A binder for this site on a cyanobacterial type 12 methyltransferase faced a mixed chemical problem. Exposed aromatic and aliphatic side chains, spread over helices and loops, lay among lysines and arginines, so greasy surface had to be covered without stranding the charges beside it.

The target sequence: MRFLKMIRYDYNLWVRIITNRECFKLLKELELSKLNALEISGNRYRQLGFQSYTQVNYPEFDICKERLPQTFNIIIAEQVFEHLLWPYRAGKNVYDMLEPGGYFLISTPFLVRIHNCPVDCSRWTETGLKYLLAECGFPLESIRTSSWGNRECVKANFKDWVLFGWYRPLHNEPNYPVQVWALAQKQQVRS

The starting binder, a three-helix miniprotein of 64 residues: MKKPKKILKKIQDLIKKLEEGGENASGEDYLDLMLAISEMYEEHSKHPKDPEMQEIFKEFMKLL

Modelled complex:
Amino acid sequence: MRFLKMIRYDYNLWVRIITNRECFKLLKELELSKLNALEISGNRYRQLGFQSYTQVNYPEFDICKERLPQTFNIIIAEQVFEHLLWPYRAGKNVYDMLEPGGYFLISTPFLVRIHNCPVDCSRWTETGLKYLLAECGFPLESIRTSSWGNRECVKANFKDWVLFGWYRPLHNEPNYPVQVWALAQKQQVRS
Amino acid sequence: MKKPKKILKKIQDLIKKLEEGGENASGEDYLDLMLAISEMYEEHSKHPKDPEMQEIFKEFMKLL
């Protein structure tokens, strides 16, 4: 029943439909059962069959200020970085907790209203996110960014988050992203 | 309309397989289910007024 309840999660927010799909597609490219995973302030990916899975949550763990003593093959931050006071410090801590060849999967909003939780600090375009990650140490050529949104979705979500449903288009207008995401890979060890 | 019916069948089969696995359910099957659900949303958005698509989507929503 717990599995069915997760599938019956009553809303798929319109702003998240494509981002969720594309993040799952990126993960499908990887051999997840061989990866030790850390998810920061979320649990969407806990049941994907990682070799091991660790979750940390604010305020017990603050990615801006600290690292765990272990390293990971993949770190996931879904809808976290927009709320961080020190996102560059957080990104550097992520980089330092990755094993060589490890992955960072990040998603964050762009054209959405301010939503404090408890604060809302930052928005990045694809280019902004790419250069944030590069400054943290990831090679530019390893950073795959994408975005999705359209003007109807942007306007519909001015007041409340709107669920996907009847007659809500999923086409992409590149100048009007509501979500931006990236998969970055830390440098691999040379033999 | 064969493609949305194939997606619905895939979702049904994956749900059954995951339920049979219980706490030992495959992470790969779970990922495949999430992708198939996303694919159903996309097919619906392409043909939202098609009566056959509406019926398929209604059946899909019963699974959730």

All structures and binding outcomes here were computed, and none was measured in the lab. Each candidate was made from the best design so far, the incumbent, and compared with it.

At the outset, the binder's second helix supplied most of the interface. It ran from the target's Phe3, Phe24 and Leu48, past Arg21, to a target loop bearing Phe164, Trp166 and Leu170.

The first candidate, bearing H44A and S45D, was predicted to stick to the target better than the starting design. Both substitutions lay in the second helix. Ala44 kept histidine's contact with the target's Trp166, while Asp45 still rested on the target's Leu170 and added a hydrogen bond to its backbone. The binder's Met53 also reached Trp166, although some contacts elsewhere were lost. The smaller residue may have let the loop settle closer, but neither change was tested alone. This became the incumbent.

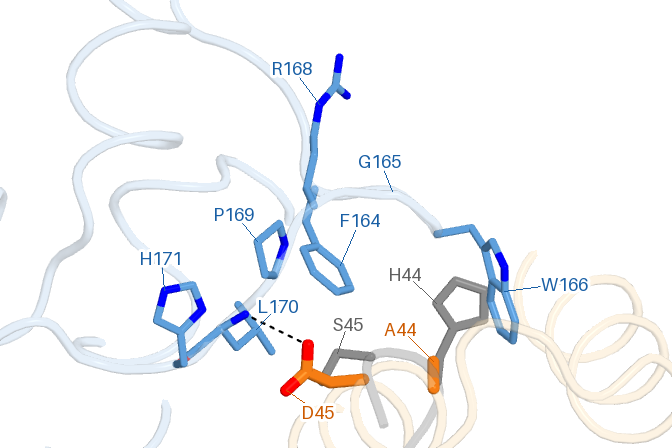
S45D and H44A beside the target's Trp166 and Leu170, with old side chains gray, new ones orange and target residues blue. The close-ups each come from a single predicted structure, whose polar contacts are dashed; the description keeps to bonds found in a majority of the models.

Predicted affinity following E19D and Y30D turned out far lower, with no reliable bound structure. Glu19, in the first helix, had only grazed the target, but the binder's Tyr30 had lain against the target's Phe3, Gln47 and Leu48. Replacing that broad ring with a short, charged group was the likelier cause.

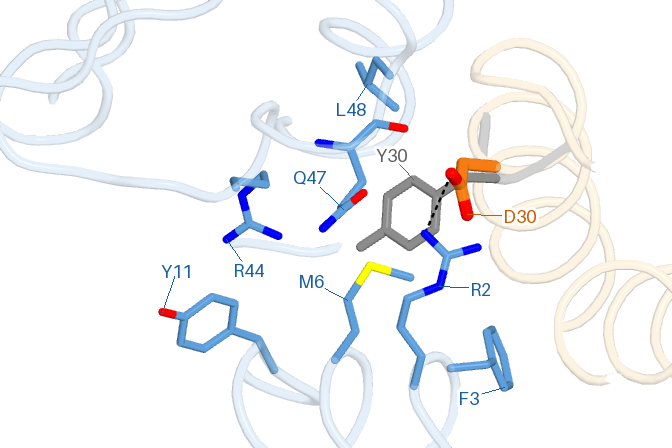
Y30D near the target's Phe3, Gln47 and Leu48.

Against the incumbent, L31K, A44D and M53I together were computed to be far worse, and the binder could not be placed with confidence. Its Leu31 had touched the target's Phe24 and Lys28, and its Ala44 and Met53 had touched Trp166. Two substitutions put charges against nonpolar surface, one also beside a like charge, which probably made burial costly.

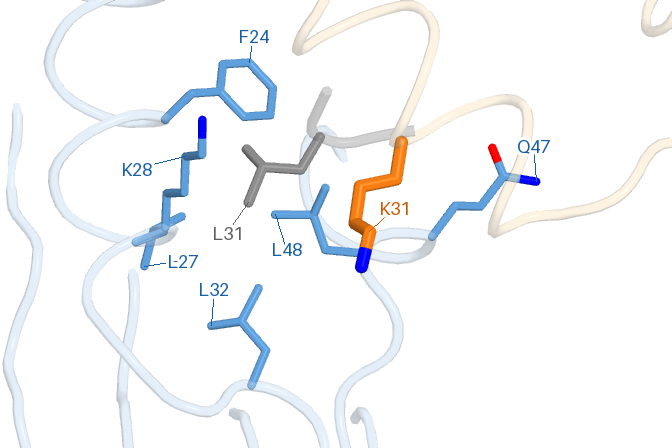
L31K near the target's Phe24 and Lys28.

The binder bearing L31V, H47M and L64Q was predicted to hold far less well, again without a dependable pose. Valine kept position 31 nonpolar but shortened its reach toward the target's Phe24. The binder's His47 had only brushed Trp166, and its terminal Leu64 had leaned on the target's Arg8, so several losses could have added up.

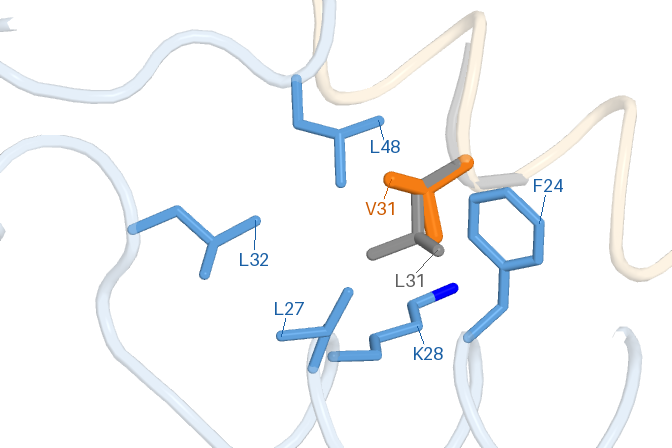
L31V near the target's Phe24, Leu27 and Lys28.

Modelled affinity following E43L, A44Q and D45S was about unchanged, and the incumbent stayed. Binder position 43 made no lasting contact either way. Gln44 only skimmed the target's Phe164 and Trp166, and the binder's Met53 left Trp166, while its Pro48 and Gln54 picked up the target's Tyr167. Ser45 made the same backbone hydrogen bond as aspartate, so that bond evidently did not require a charge.

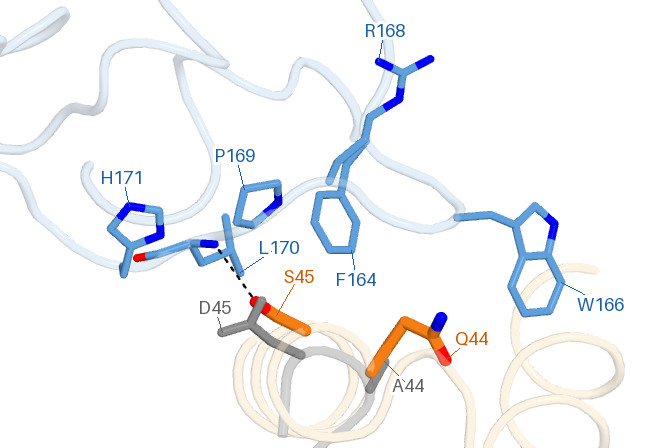
D45S and A44Q beside the target's Phe164, Trp166 and Leu170.

The combination of S38A, P48A and Q54H came out ahead in the prediction and was carried forward. The contacts did not explain why. In the binder, Ala38 touched the target's Arg21 as serine had, loop residue Ala48 kept a backbone hydrogen bond to Trp166, and third-helix His54 lay against that same tryptophan. Alanine favors helices more than serine does, which may have helped at position 38.

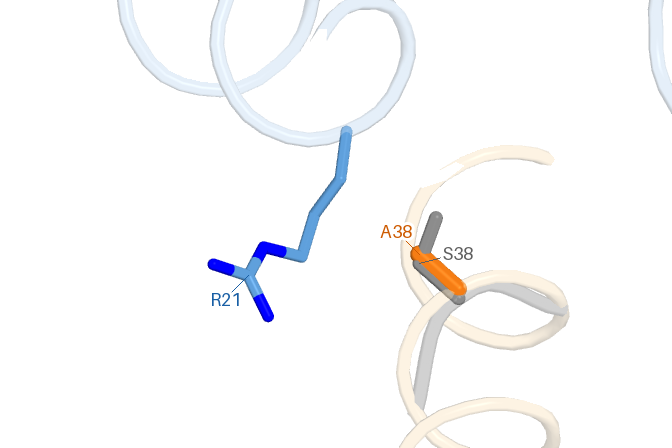
S38A beside the target's Arg21.

With E19V, L35K and D50W, the binder was expected to stick far more weakly, and no convincing complex emerged. Its Glu19 had touched the target's Phe3, and its Asp50 had just grazed Trp166. Its Leu35, however, had nestled among the target's Phe24, Lys25 and Lys28. Leucine can cover the hydrocarbon stems of lysines, whereas another lysine would probably repel their tips.

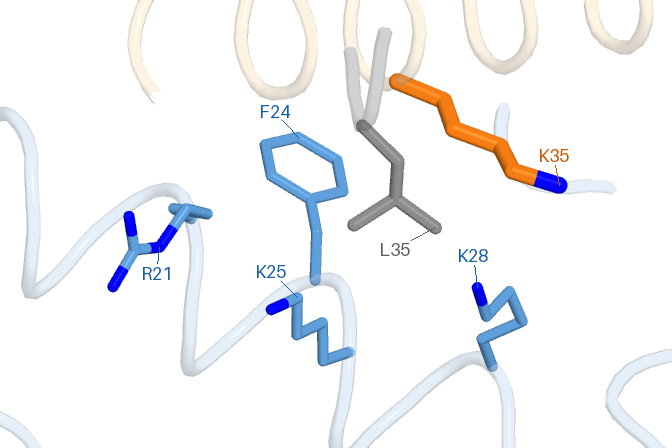
L35K among the target's Phe24, Lys25 and Lys28.

Predicted affinity after L35F and D45V fell sharply, leaving the pose uncertain. Phenylalanine kept binder position 35 hydrophobic but may have been too bulky for the space by the target's Phe24. Valine at 45 had no side-chain group to hydrogen-bond with the backbone of the target's Leu170, and it suits helices poorly. Either could have been responsible.

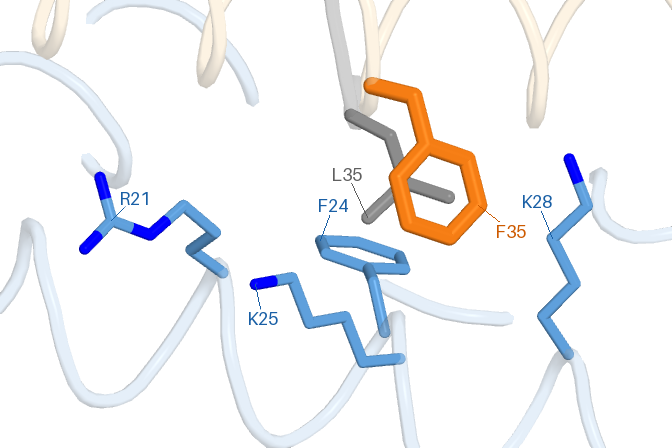
L35F near the target's Arg21, Phe24 and Lys25.

Set against the incumbent, Y30W, A38M and A48R gave weaker computed binding. The binder's Tyr30 had touched the target's Ile7, Gln47 and Leu48, but tryptophan retained only Gln47, so the larger ring covered less of the patch. Met38 reached the target's Asn20 as well as Arg21, and Arg48 preserved the backbone bond to Trp166. The lost nonpolar packing offered a plausible explanation.

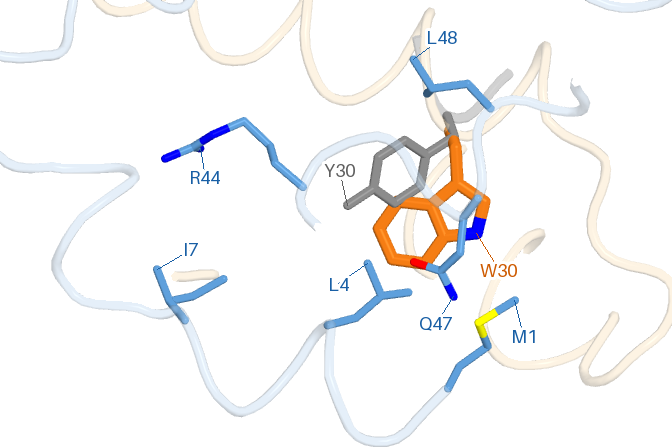
Y30W near the target's Ile7, Gln47 and Leu48.

The candidate bearing K5R, A36S and M61K was predicted to bind better and became the incumbent. None of these positions, one in each binder helix, touched the target steadily before or after. Elsewhere, the binder's Ala48 traded its backbone hydrogen bond to the target's Trp166 for packing against it. Any benefit was presumably indirect, and the contacts left it unexplained.

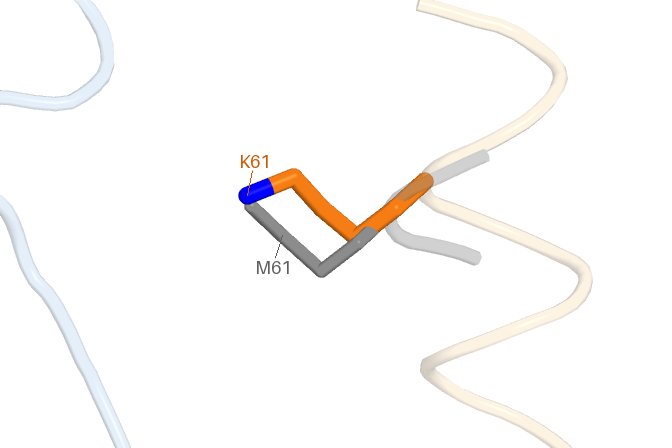
M61K, with no target residue close enough to be drawn.

Affinity following E28Y, A44E and F57M was predicted to be far lower, and no trustworthy pose was found. The binder's Glu28 had been marginal, but its Ala44 and third-helix Phe57 had both pressed on the target's Phe164 and Trp166. A carboxylate beside those rings, together with the loss of an aromatic partner, probably disrupted the cluster.

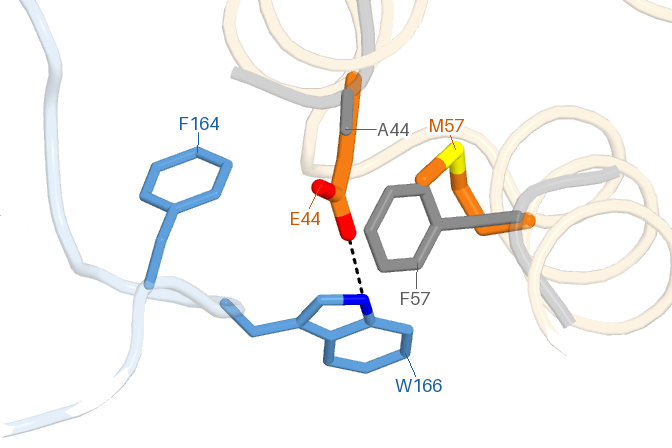
A44E and F57M beside the target's Phe164 and Trp166.

A44M, A48P and H54Q together fell behind the incumbent in computed binding. Met44 kept the target's Phe164 and Trp166 and added Gly165, and Gln54 still met Trp166. Yet the binder's Pro48 barely reached Trp166, where alanine had packed on both it and Tyr167. The longer methionine or the rigid proline may have held the binder's loop away.

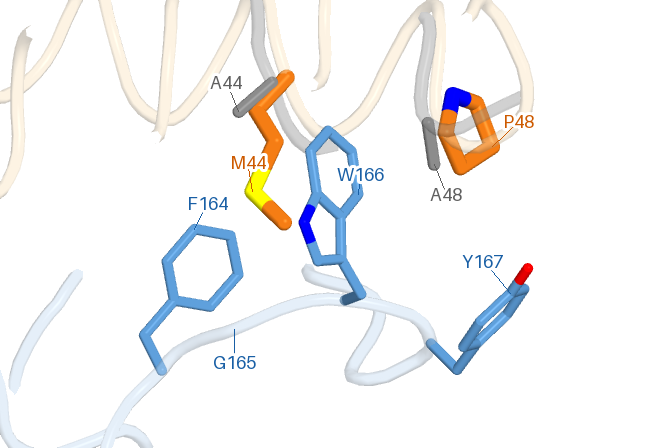
A44M and A48P along the target's Phe164, Trp166 and Tyr167.

The binder bearing P4A and D50N was predicted to stick about as well as the incumbent, which was retained. Neither the first-helix position nor the loop position had a steady target contact before or after, consistent with the neutral result.

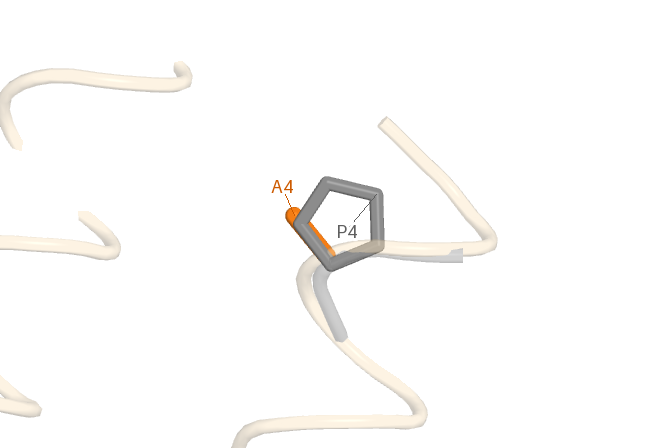
P4A, with no target residue within drawing range.

Modelled affinity following E19F, Y41K and E42D dropped steeply, with no credible binding mode. The binder's Glu19 had touched the target's Met1. Its Tyr41 had hydrogen-bonded to the target's Asn12 while packing on Ile17 and Phe164, and its Glu42 had formed a salt bridge with Arg21. Lysine could not replace the ring, and the shorter aspartate may have strained the bridge.

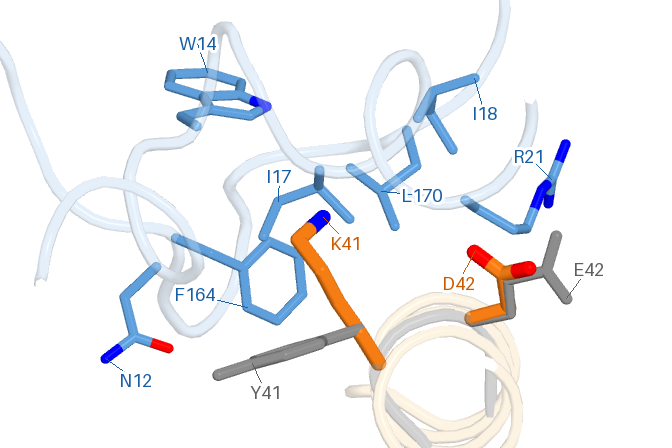
Y41K and E42D, laid onto the incumbent's pose, near the target's Asn12, Ile17, Arg21 and Phe164.

Relative to the incumbent, M34L with E42Q was computed to bind less well. The binder's Leu34 met the same target residues as methionine, Ile7, Tyr11 and Phe24, and its Leu31 gained the target's Leu27. Gln42, however, offered Arg21 a hydrogen bond in place of a salt bridge. Losing the charge pair was the more visible cost, though leucine's branched shape could also have mattered.

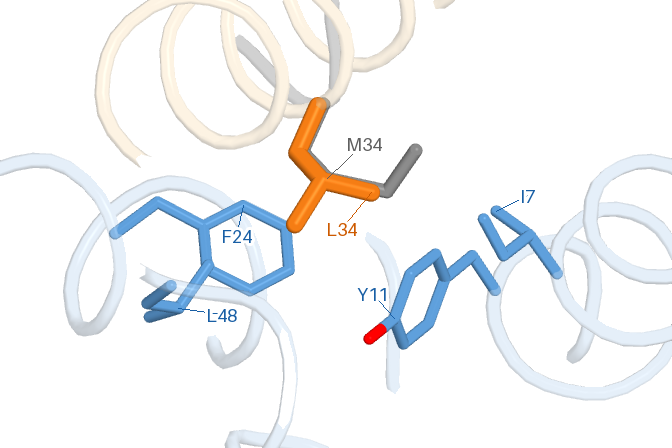
M34L among the target's Ile7, Tyr11 and Phe24.

With G21A, A38D and H54Q, the binder was predicted to stick far worse and had no well-defined pose. Its Gly21 had made no steady contact, and glutamine at 54 had been compatible with a bound structure before, which pointed toward Asp38. Although aspartate might seem to suit the target's Arg21, alanine had packed directly against that side chain, where a carboxylate may have been too buried.

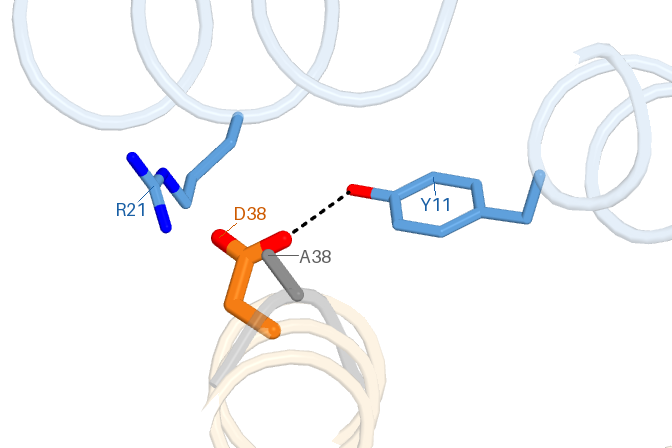
A38D near the target's Tyr11 and Arg21.

Predicted affinity following Y41E, A44I and F57L was far lower, and the model could not settle on a complex. All three binder positions had touched the target's Phe164. The substitutions removed two aromatic rings, introduced a charge beside the target's Ile17 and put a branched side chain next to Trp166, so no single cause could be assigned.

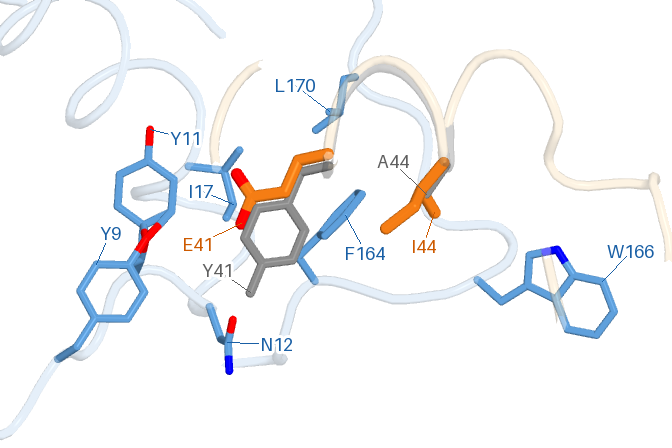
Y41E and A44I near the target's Asn12, Ile17, Phe164 and Trp166.

The pair Y41L and F57M also fared far worse than the incumbent in the prediction, without a reliable pose. Both replacements were nonpolar, but they gave up the binder's rings against the target's Phe164 and the hydroxyl that had bonded to Asn12. Hydrophobicity alone was apparently not enough for at least one of these positions.

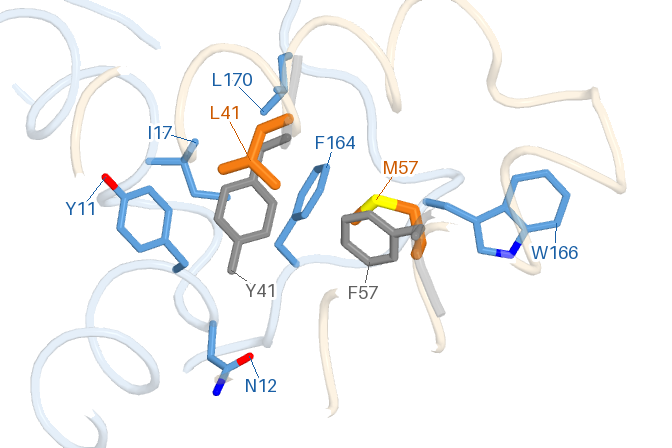
Y41L and F57M near the target's Asn12, Phe164 and Trp166.

The best design overall therefore carried K5R, A36S, S38A, H44A, S45D, P48A, Q54H and M61K. It had a confidently modelled interface and was predicted to bind far better than the start.

Its sequence: MKKPRKILKKIQDLIKKLEEGGENASGEDYLDLMLSIAEMYEEADKHAKDPEMHEIFKEFKKLL

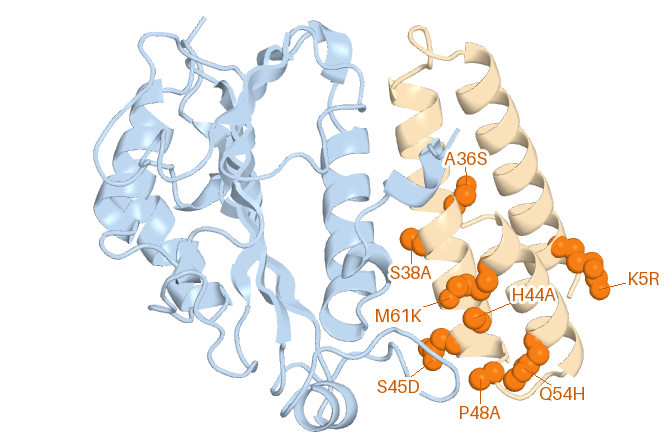
The whole final complex, with the target pale blue, the binder pale orange and side chains that differ from the start as orange spheres.

Because substitutions always came in groups, the preferences at single positions remained inferences. The predictions favored a nonpolar stripe along the binder's second helix, with Tyr30, Leu31, Met34 and Leu35 covering the target's Phe3, Ile7, Phe24 and Leu48. At the target's Arg21, they favored a small Ala38 and a negatively charged Glu42. Around the target's Phe164 and Trp166, they favored the binder's aromatic Tyr41 and Phe57, with the tyrosine also bonding to Asn12, and compact alanines at 44 and 48, supported by Met53 and His54. Binder position 45 was best served by a short polar group able to reach the backbone of the target's Leu170.

The changes to avoid, on these predictions, were charges at the binder's packing positions 30, 31, 35, 38, 41 and 44, resizing the side chains of the nonpolar stripe, neutralizing Glu42, and giving up the rings at 41 and 57.